Biochemist: The target is a glutaredoxin from unclassified Demerecviridae: MSYFILGFETGCKPCNQLKELCSKLVVPYTFINAKEAGNETGILLKKIVKELPDEEQVVPALFKKLDSGNFVLVGTGINRNSLYLMEHYA

The starting minibinder is: MKKFIKLFKKLKDFIKEVDPNGKIEVDDEEDDVAEYSSGKYRLKAILLSEDDDDLYHFALRDKKTGKALLAGNTNDDDEENDKFYKKFKKFLKQ

Predicted structure:
């Protein structure tokens, strides 16, 4: 099981905050730039976010990649994702 | 940064009030990471700063089981910090 963060590499304060939180909690993650063309994982994760209600279609989006290879959305936005990380890893 | 540590100290002081006989095992305060562990409880606090946006994150754990009892966040706004502190106290008093 591993974590993926979908977000913008520049101009995204909450994306940087989530990365910083993972670093301070020593939680490994792979960052996927939502603006990167041709990234198969990025395309998949964006589709998952696009199927959410409009108000939840925000970055950063945190995902678990299960050992099966399937992705499970943890949440979107800094508030929901930081609460999850603090509850499980702080 | 000073507001973060000030809030952490208020939370720590309340833990000492509700669990006064606990033996202090950890009591660390750094600019952006603070931790207190004594008696029944472990409190961890993390400050996230990005372009003048400060987020304060807290997790309270049961020390024996390691189970998260309360996790939450607030910011550098005094009203939001006061609301968080009241929520924290209400939780520990139940």
């Amino acid at each position: 099981m591993s974590y993926f963060i979908l977000g913008f590499e520049t101009g995204c304060k909450p994306c940087n905050q989530l990365k910083e939180l993972c670093s301070k909690l020593v939680v490994p993650y792979t960052f996927i730039n939502a603006k990167e063309a041709g990234n198969e994982t990025g395309i998949l994760l964006k589709k998952i976010v696009k199927e959410l209600p409009d108000e939840e279609q925000v970055v950063p989006a945190l995902f678990k990649k299960l050992d099966s290879g399937n992705f499970v959305l943890v949440g979107t936005g800094i508030n929901r994702n930081s609460l999850y990380l603090m509850e499980h890893y702080a | 940064m000073k507001k973060f540590i000030k809030l952490f100290k208020k939370l720590k002081d309340f833990i000492k009030e509700v669990d006064p006989n606990g033996k202090i095992e950890v009591d660390d305060e750094e600019d952006d990471v603070a931790e207190y562990s004594s008696g029944k409880y472990r409190l961890k606090a993390i400050l996230l700063s990005e372009d003048d946006d400060d987020l304060y994150h807290f997790a309270l754990r049961d020390k024996k089981t390691g189970k998260a009892l309360l996790a939450g966040n607030t910011n550098d706004d005094d009203e939001e910090n006061d609301k968080f502190y009241k929520k924290f106290k209400k939780f520990l008093k139940q």

How does it sit?

Structural biologist: Its strands lie against target helices around Leu21, Lys24, Leu25, Met86 and Glu87, while an acidic loop reaches target Lys13 and Gln17. These structures and binding outcomes are predictions, with no measurements behind them.

Biochemist: Binder Arg42, on strand 3, grazes target Ala90. What does Arg42→Ile do to complex formation?

Structural biologist: It is predicted to be disfavoured. No reliable pose emerges, and so faint a contact hardly explains why.

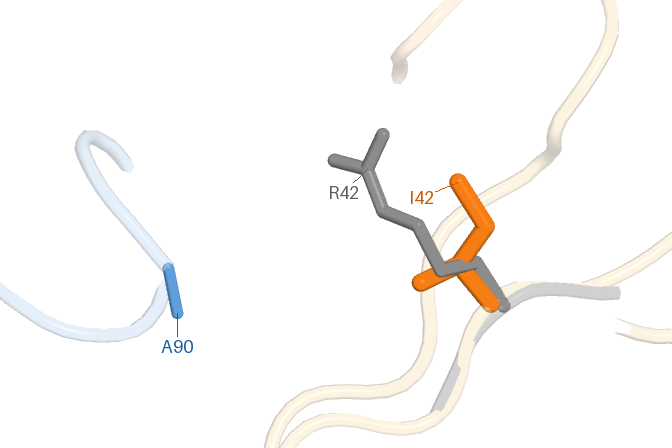
Arg42→Ile is shown near target Ala90, with the old side chain gray, the new orange and the target blue. Throughout, dashed lines are the polar contacts of just the one model drawn; some don't hold up in repeat predictions, and the text doesn't count them.

Biochemist: Binder Arg61, on strand 4, hydrogen-bonds to the backbone of target Met86, Glu87 and Ala90. Is Arg61→Val affinity-enhancing or affinity-reducing?

Structural biologist: Expected to be reducing. The binder's placement becomes uncertain, probably because valine's short, nonpolar side chain cannot supply those bonds.

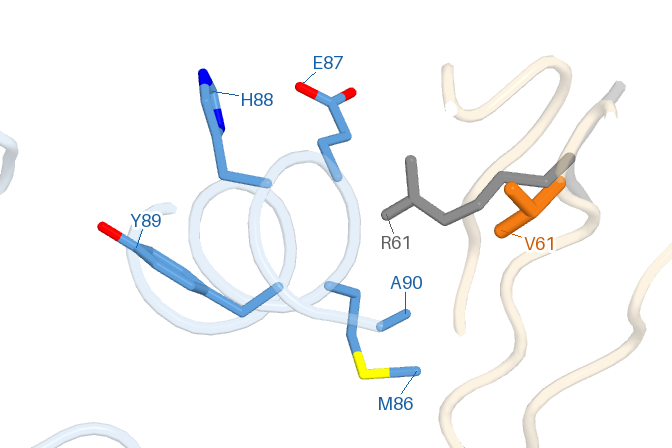
Arg61→Val is shown with target residues Met86 through Ala90.

Biochemist: Binder Lys44, on strand 3, rests against target Ala90. How would you characterise Lys44→Arg?

Structural biologist: Neutral: predicted binding is essentially unaltered. Arginine, also long and positive, keeps that contact. The starting design remains the current lead.

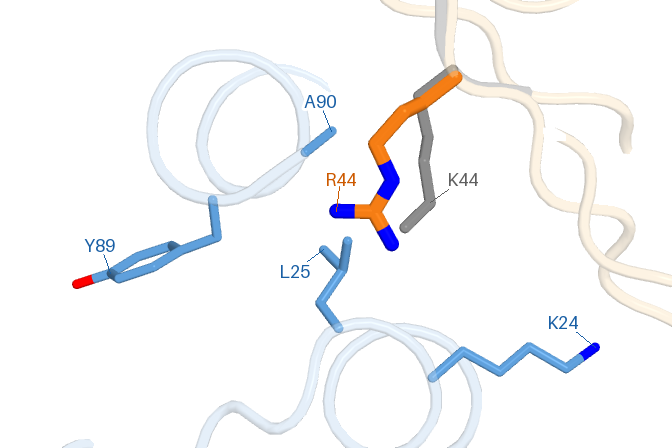
Lys44→Arg is shown with target Lys24, Leu25, Tyr89 and Ala90.

Biochemist: Binder loop residue Ala68 touches target Glu87. Is the Ala68→Asn variant a weaker or stronger partner?

Structural biologist: Much weaker, the prediction suggests, with no dependable pose. A larger, polar side chain may not fit there.

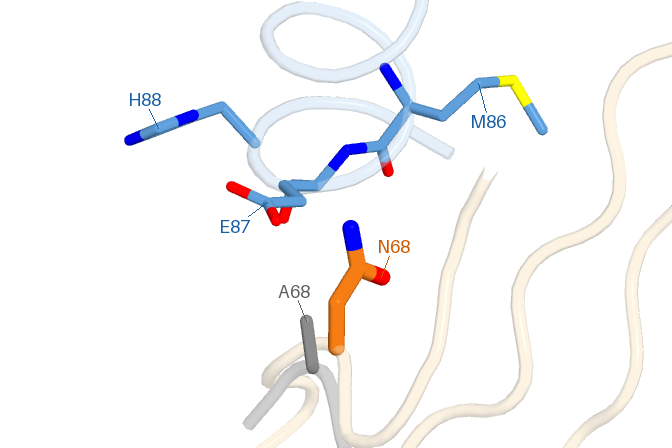
Ala68→Asn is overlaid on the earlier pose beside target Met86, Glu87 and His88.

Biochemist: Ser49, in a binder loop, only brushes target Glu20. Does Ser49→Ala weaken binding?

Structural biologist: Yes, predicted binding falls sharply, and no clear arrangement emerges. That slight contact cannot explain it; perhaps the hydroxyl helps shape the loop.

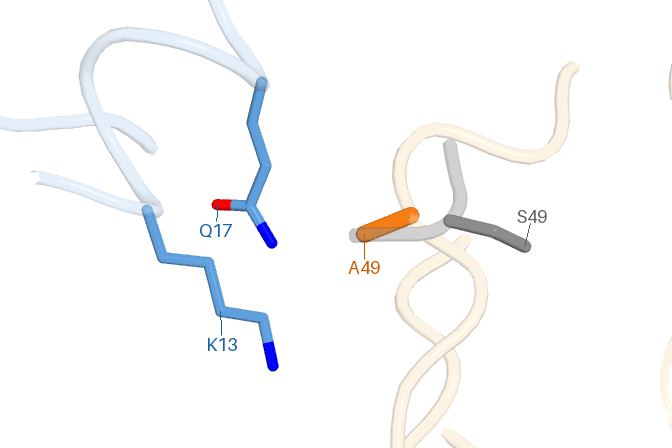
Ser49→Ala is shown with target Lys13 and Gln17.

Biochemist: Binder Ile46, on strand 3, nestles against target Leu21, Lys24 and Leu25. Would Ile46→Leu disrupt binding?

Structural biologist: Yes, severe disruption is predicted, leaving the pose unresolved. Both residues are hydrophobic, so isoleucine's branching close to the backbone probably matters.

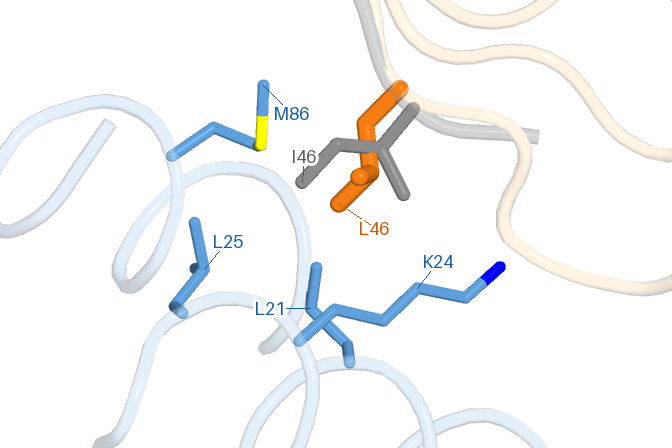
Ile46→Leu is shown with target Leu21, Lys24, Leu25 and Met86.

Biochemist: Binder Leu55, on strand 4, leans on target Gln17. What does Leu55→Asn do to complex formation?

Structural biologist: It is predicted to leave it about the same. Asparagine scarcely reaches Gln17, suggesting that this packing contributes little. Leucine stays.

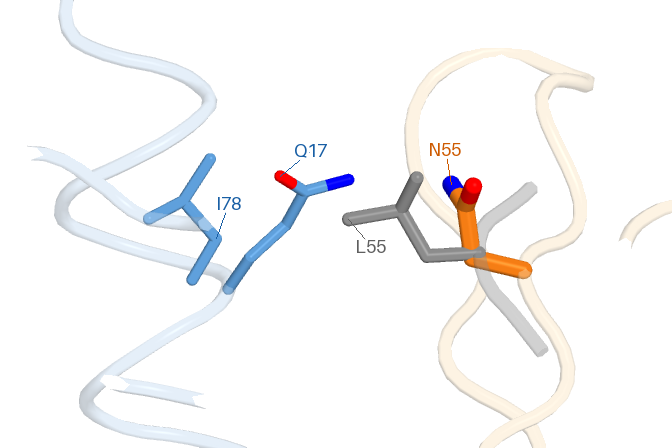
Leu55→Asn is shown with target Gln17 and Ile78.

Biochemist: Binder loop residue Asp53 makes a salt bridge with target Lys13 and a backbone hydrogen bond with Gln17. Does Asp53→Gly enhance or reduce affinity?

Structural biologist: It is expected to reduce it, and the docking becomes uncertain. Glycine removes the charge and may loosen the loop.

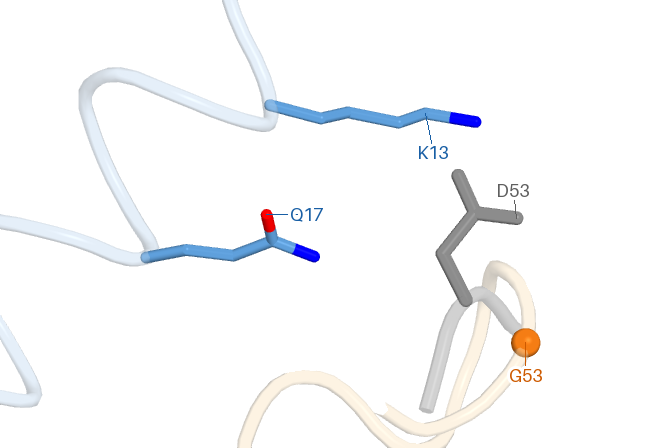
Asp53→Gly is shown with target Lys13 and Gln17.

Biochemist: Leu48, in that binder loop, contacts target Gln17, Glu20 and Leu21. Is the Leu48→Gly variant weaker or stronger?

Structural biologist: Stronger, as modelled, and it becomes the current lead. Glycine only skims the target, and binder Glu50 loses its packing against target Lys13 and Gln17. However, binder His57 now meets target Leu21, and binder Asn73 hydrogen-bonds to target Ser82. Removing bulk may let the sheet settle better.

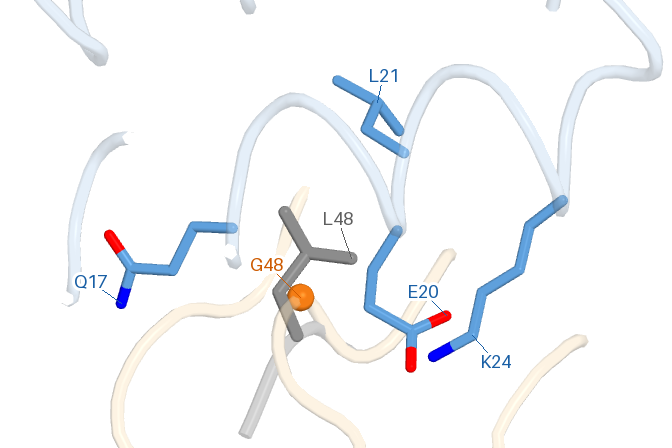
Leu48→Gly is shown with target Gln17, Glu20, Leu21 and Lys24.

Biochemist: Binder His57, on strand 4, now touches target Leu21 and Met86. Does His57→Pro weaken binding?

Structural biologist: Yes, it is predicted to. Both contacts survive, and binder Asp54 and Leu55 gain contacts with target Gln17 and Ile78, respectively. The cost may lie in the strand, since proline lacks the backbone NH used in sheet pairing.

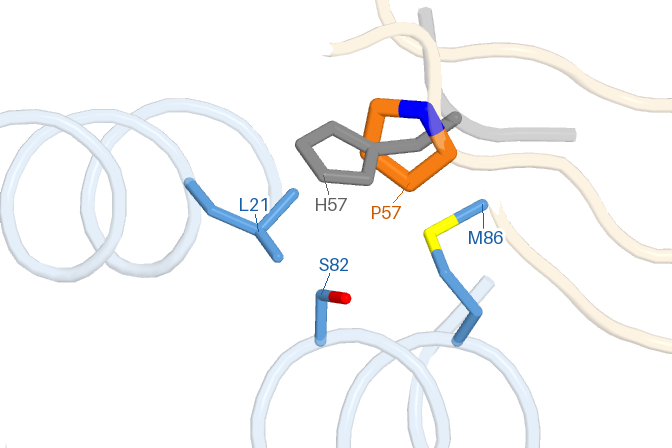
His57→Pro is shown with target Leu21, Ser82 and Met86.

Biochemist: In the current lead, Ile46 touches target Leu21, Lys24, Leu25 and Met86. Would Ile46→Gly disrupt binding?

Structural biologist: Yes, modelled binding suffers greatly, with no trustworthy pose. Deleting the side chain presumably leaves that hydrophobic patch uncovered.

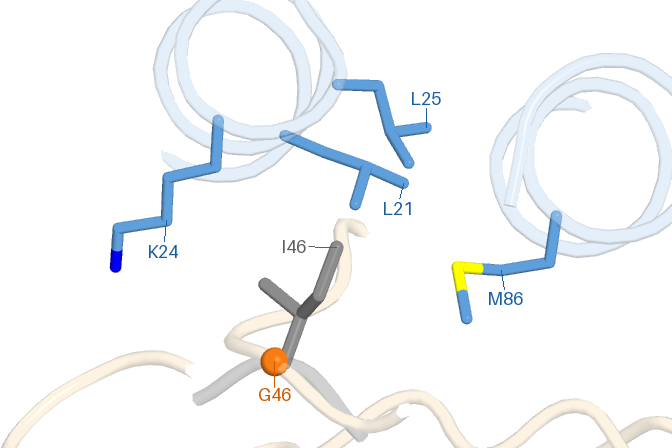
Ile46→Gly is overlaid on the earlier pose beside target Leu21, Lys24, Leu25 and Met86.

Biochemist: Against that same patch, how does Ile46→Leu affect complex formation with binder Gly48 present?

Structural biologist: It is predicted to be disfavoured. Leucine keeps target Leu25 and Met86 but loses Leu21 and Lys24, and binder Arg42 loses a hydrogen bond to target Ala90's backbone. Shape again seems to matter.

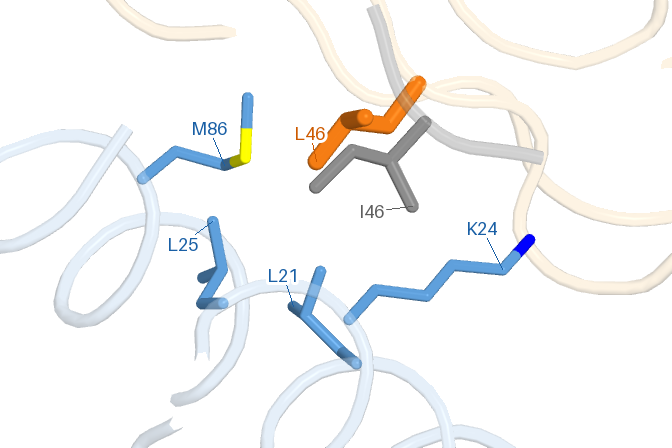
Ile46→Leu is shown with target Leu21, Lys24, Leu25 and Met86.

Biochemist: Binder Val33, on strand 2, has no consistent target contact. Is Val33→Leu affinity-enhancing or affinity-reducing?

Structural biologist: Expected to be neither. Binder Asp53 gains a hydrogen bond to target Gln17, but leucine finds no steady partner, which may explain the indifference. Valine stays.

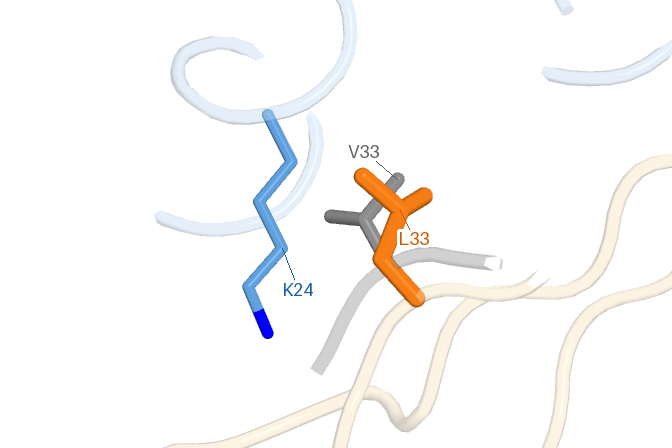
Val33→Leu is shown with target Lys24.

Biochemist: Binder loop residue Leu47 makes a backbone hydrogen bond to target Lys24. How would you characterise Leu47→Lys?

Structural biologist: Very favourable: predicted binding improves greatly, making this the current lead. That bond persists, binder Ser49 gains backbone and side-chain hydrogen bonds to target Glu20, and binder Asp52 gains a backbone hydrogen bond to target Lys13. Lysine seems to act indirectly, perhaps by steadying the acidic loop.

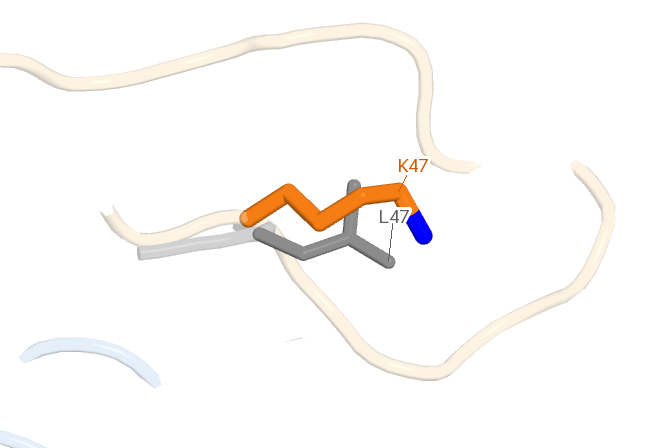
Leu47→Lys is shown with no target residue close enough to draw.

Biochemist: Binder Gly48 now just grazes target Glu20 and Lys24. Does restoring leucine, Gly48→Leu, make a weaker or stronger partner?

Structural biologist: Far weaker, by prediction. Leucine regains target Gln17, Glu20 and Leu21, and binder Asp53's salt bridge returns, but the new bonds from binder Ser49 and Asp52 vanish. Bulk here probably forces a poorer loop arrangement.

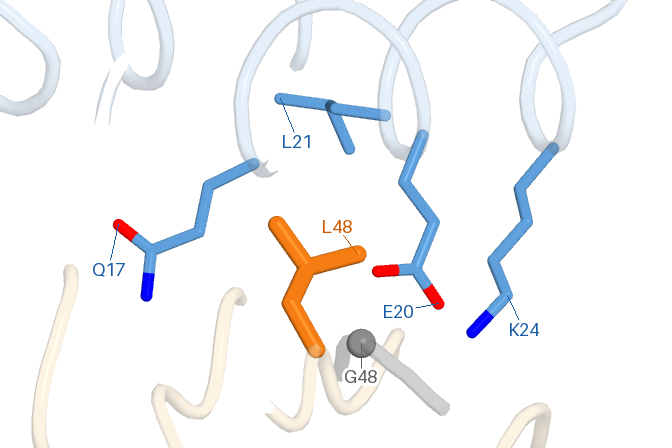
Gly48→Leu is shown with target Gln17, Glu20, Leu21 and Lys24.

Biochemist: Binder His57 still lies against target Leu21 and Met86. Does His57→Pro weaken binding in this background?

Structural biologist: Yes, a large loss is predicted. Proline keeps both contacts and adds target Ser82, while binder Asp53 stops packing against target Gln17. A disturbed strand again seems plausible.

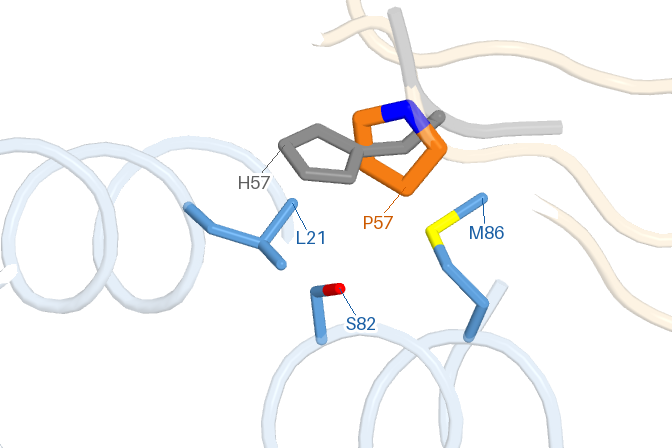
His57→Pro is shown with target Leu21, Ser82 and Met86.

Biochemist: Binder Ala71, on strand 5, sits against target Glu87. Would Ala71→Phe disrupt binding?

Structural biologist: Yes, computed binding declines. The ring keeps Glu87 and adds target Leu83, but binder Asp53 trades its packing and side-chain hydrogen bond with target Gln17 for a backbone bond. The extra bulk may shift the binder.

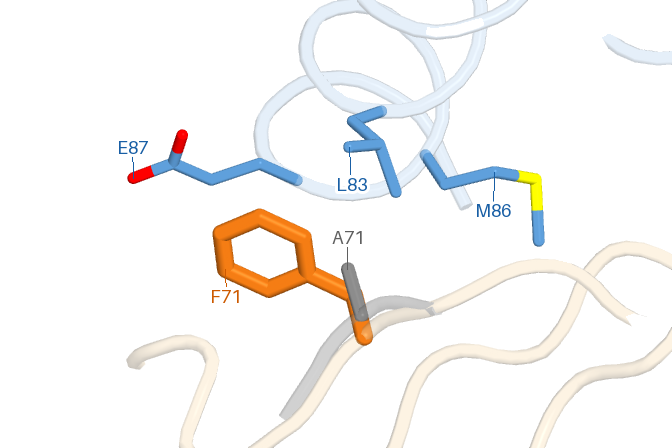
Ala71→Phe is shown with target Leu83, Met86 and Glu87.

Biochemist: Binder Ala59, on strand 4, touches target Met86. What does Ala59→Trp do to complex formation?

Structural biologist: It is predicted to be strongly disfavoured, with no convincing pose. Tryptophan is probably too large to fit between sheet and helix.

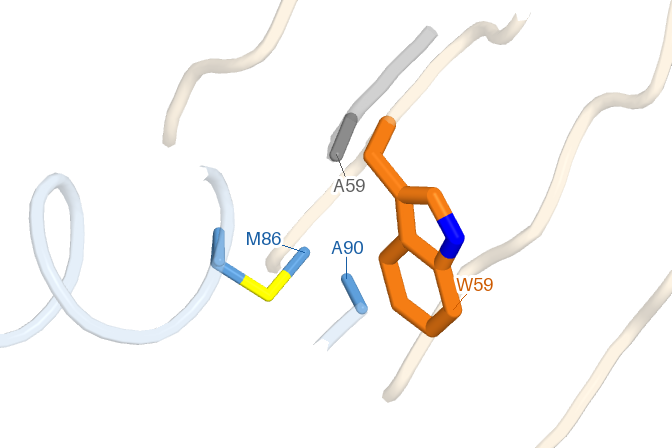
Ala59→Trp is shown with target Met86 and Ala90.

Biochemist: Which design comes out best overall?

Structural biologist: The one carrying the substitutions Leu47→Lys and Leu48→Gly. It is predicted to bind far better than the start, with a confidently modelled interface: MKKFIKLFKKLKDFIKEVDPNGKIEVDDEEDDVAEYSSGKYRLKAIKGSEDDDDLYHFALRDKKTGKALLAGNTNDDDEENDKFYKKFKKFLKQ

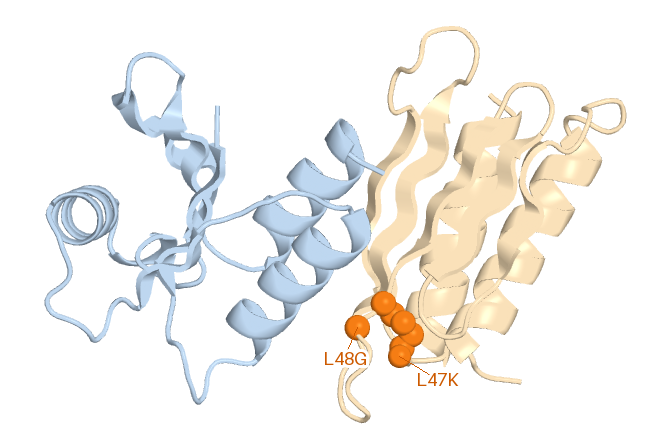
The final complex shows the target in pale blue and the binder in pale orange, with the side chains changed by Leu47→Lys and Leu48→Gly as orange spheres.

Biochemist: So what does this target want from a binder?

Structural biologist: The predictions favour a close-fitting sheet, with binder Ile46 against target Leu21, Lys24 and Leu25, binder His57 against target Leu21 and Met86, and binder Arg42 and Arg61 donating hydrogen bonds to the target's C-terminal backbone. Alanine suits binder positions 59, 68 and 71, facing target Met86 and Glu87.

In the binder's loop, they favour Lys47 and Gly48, with polar Ser49 and Asp53 bonding to target Glu20 and Gln17, respectively, and binder Asp52 and Asp54 engaging target Lys13. Binder positions 33, 44 and 55 tolerate the substitutions tried. The predictions argue against leucine or glycine at 46, leucine at 48, proline at 57, enlarging those alanines, and stripping the polar groups from 42, 49, 53 or 61. Extra contacts alone do not ensure better predicted binding.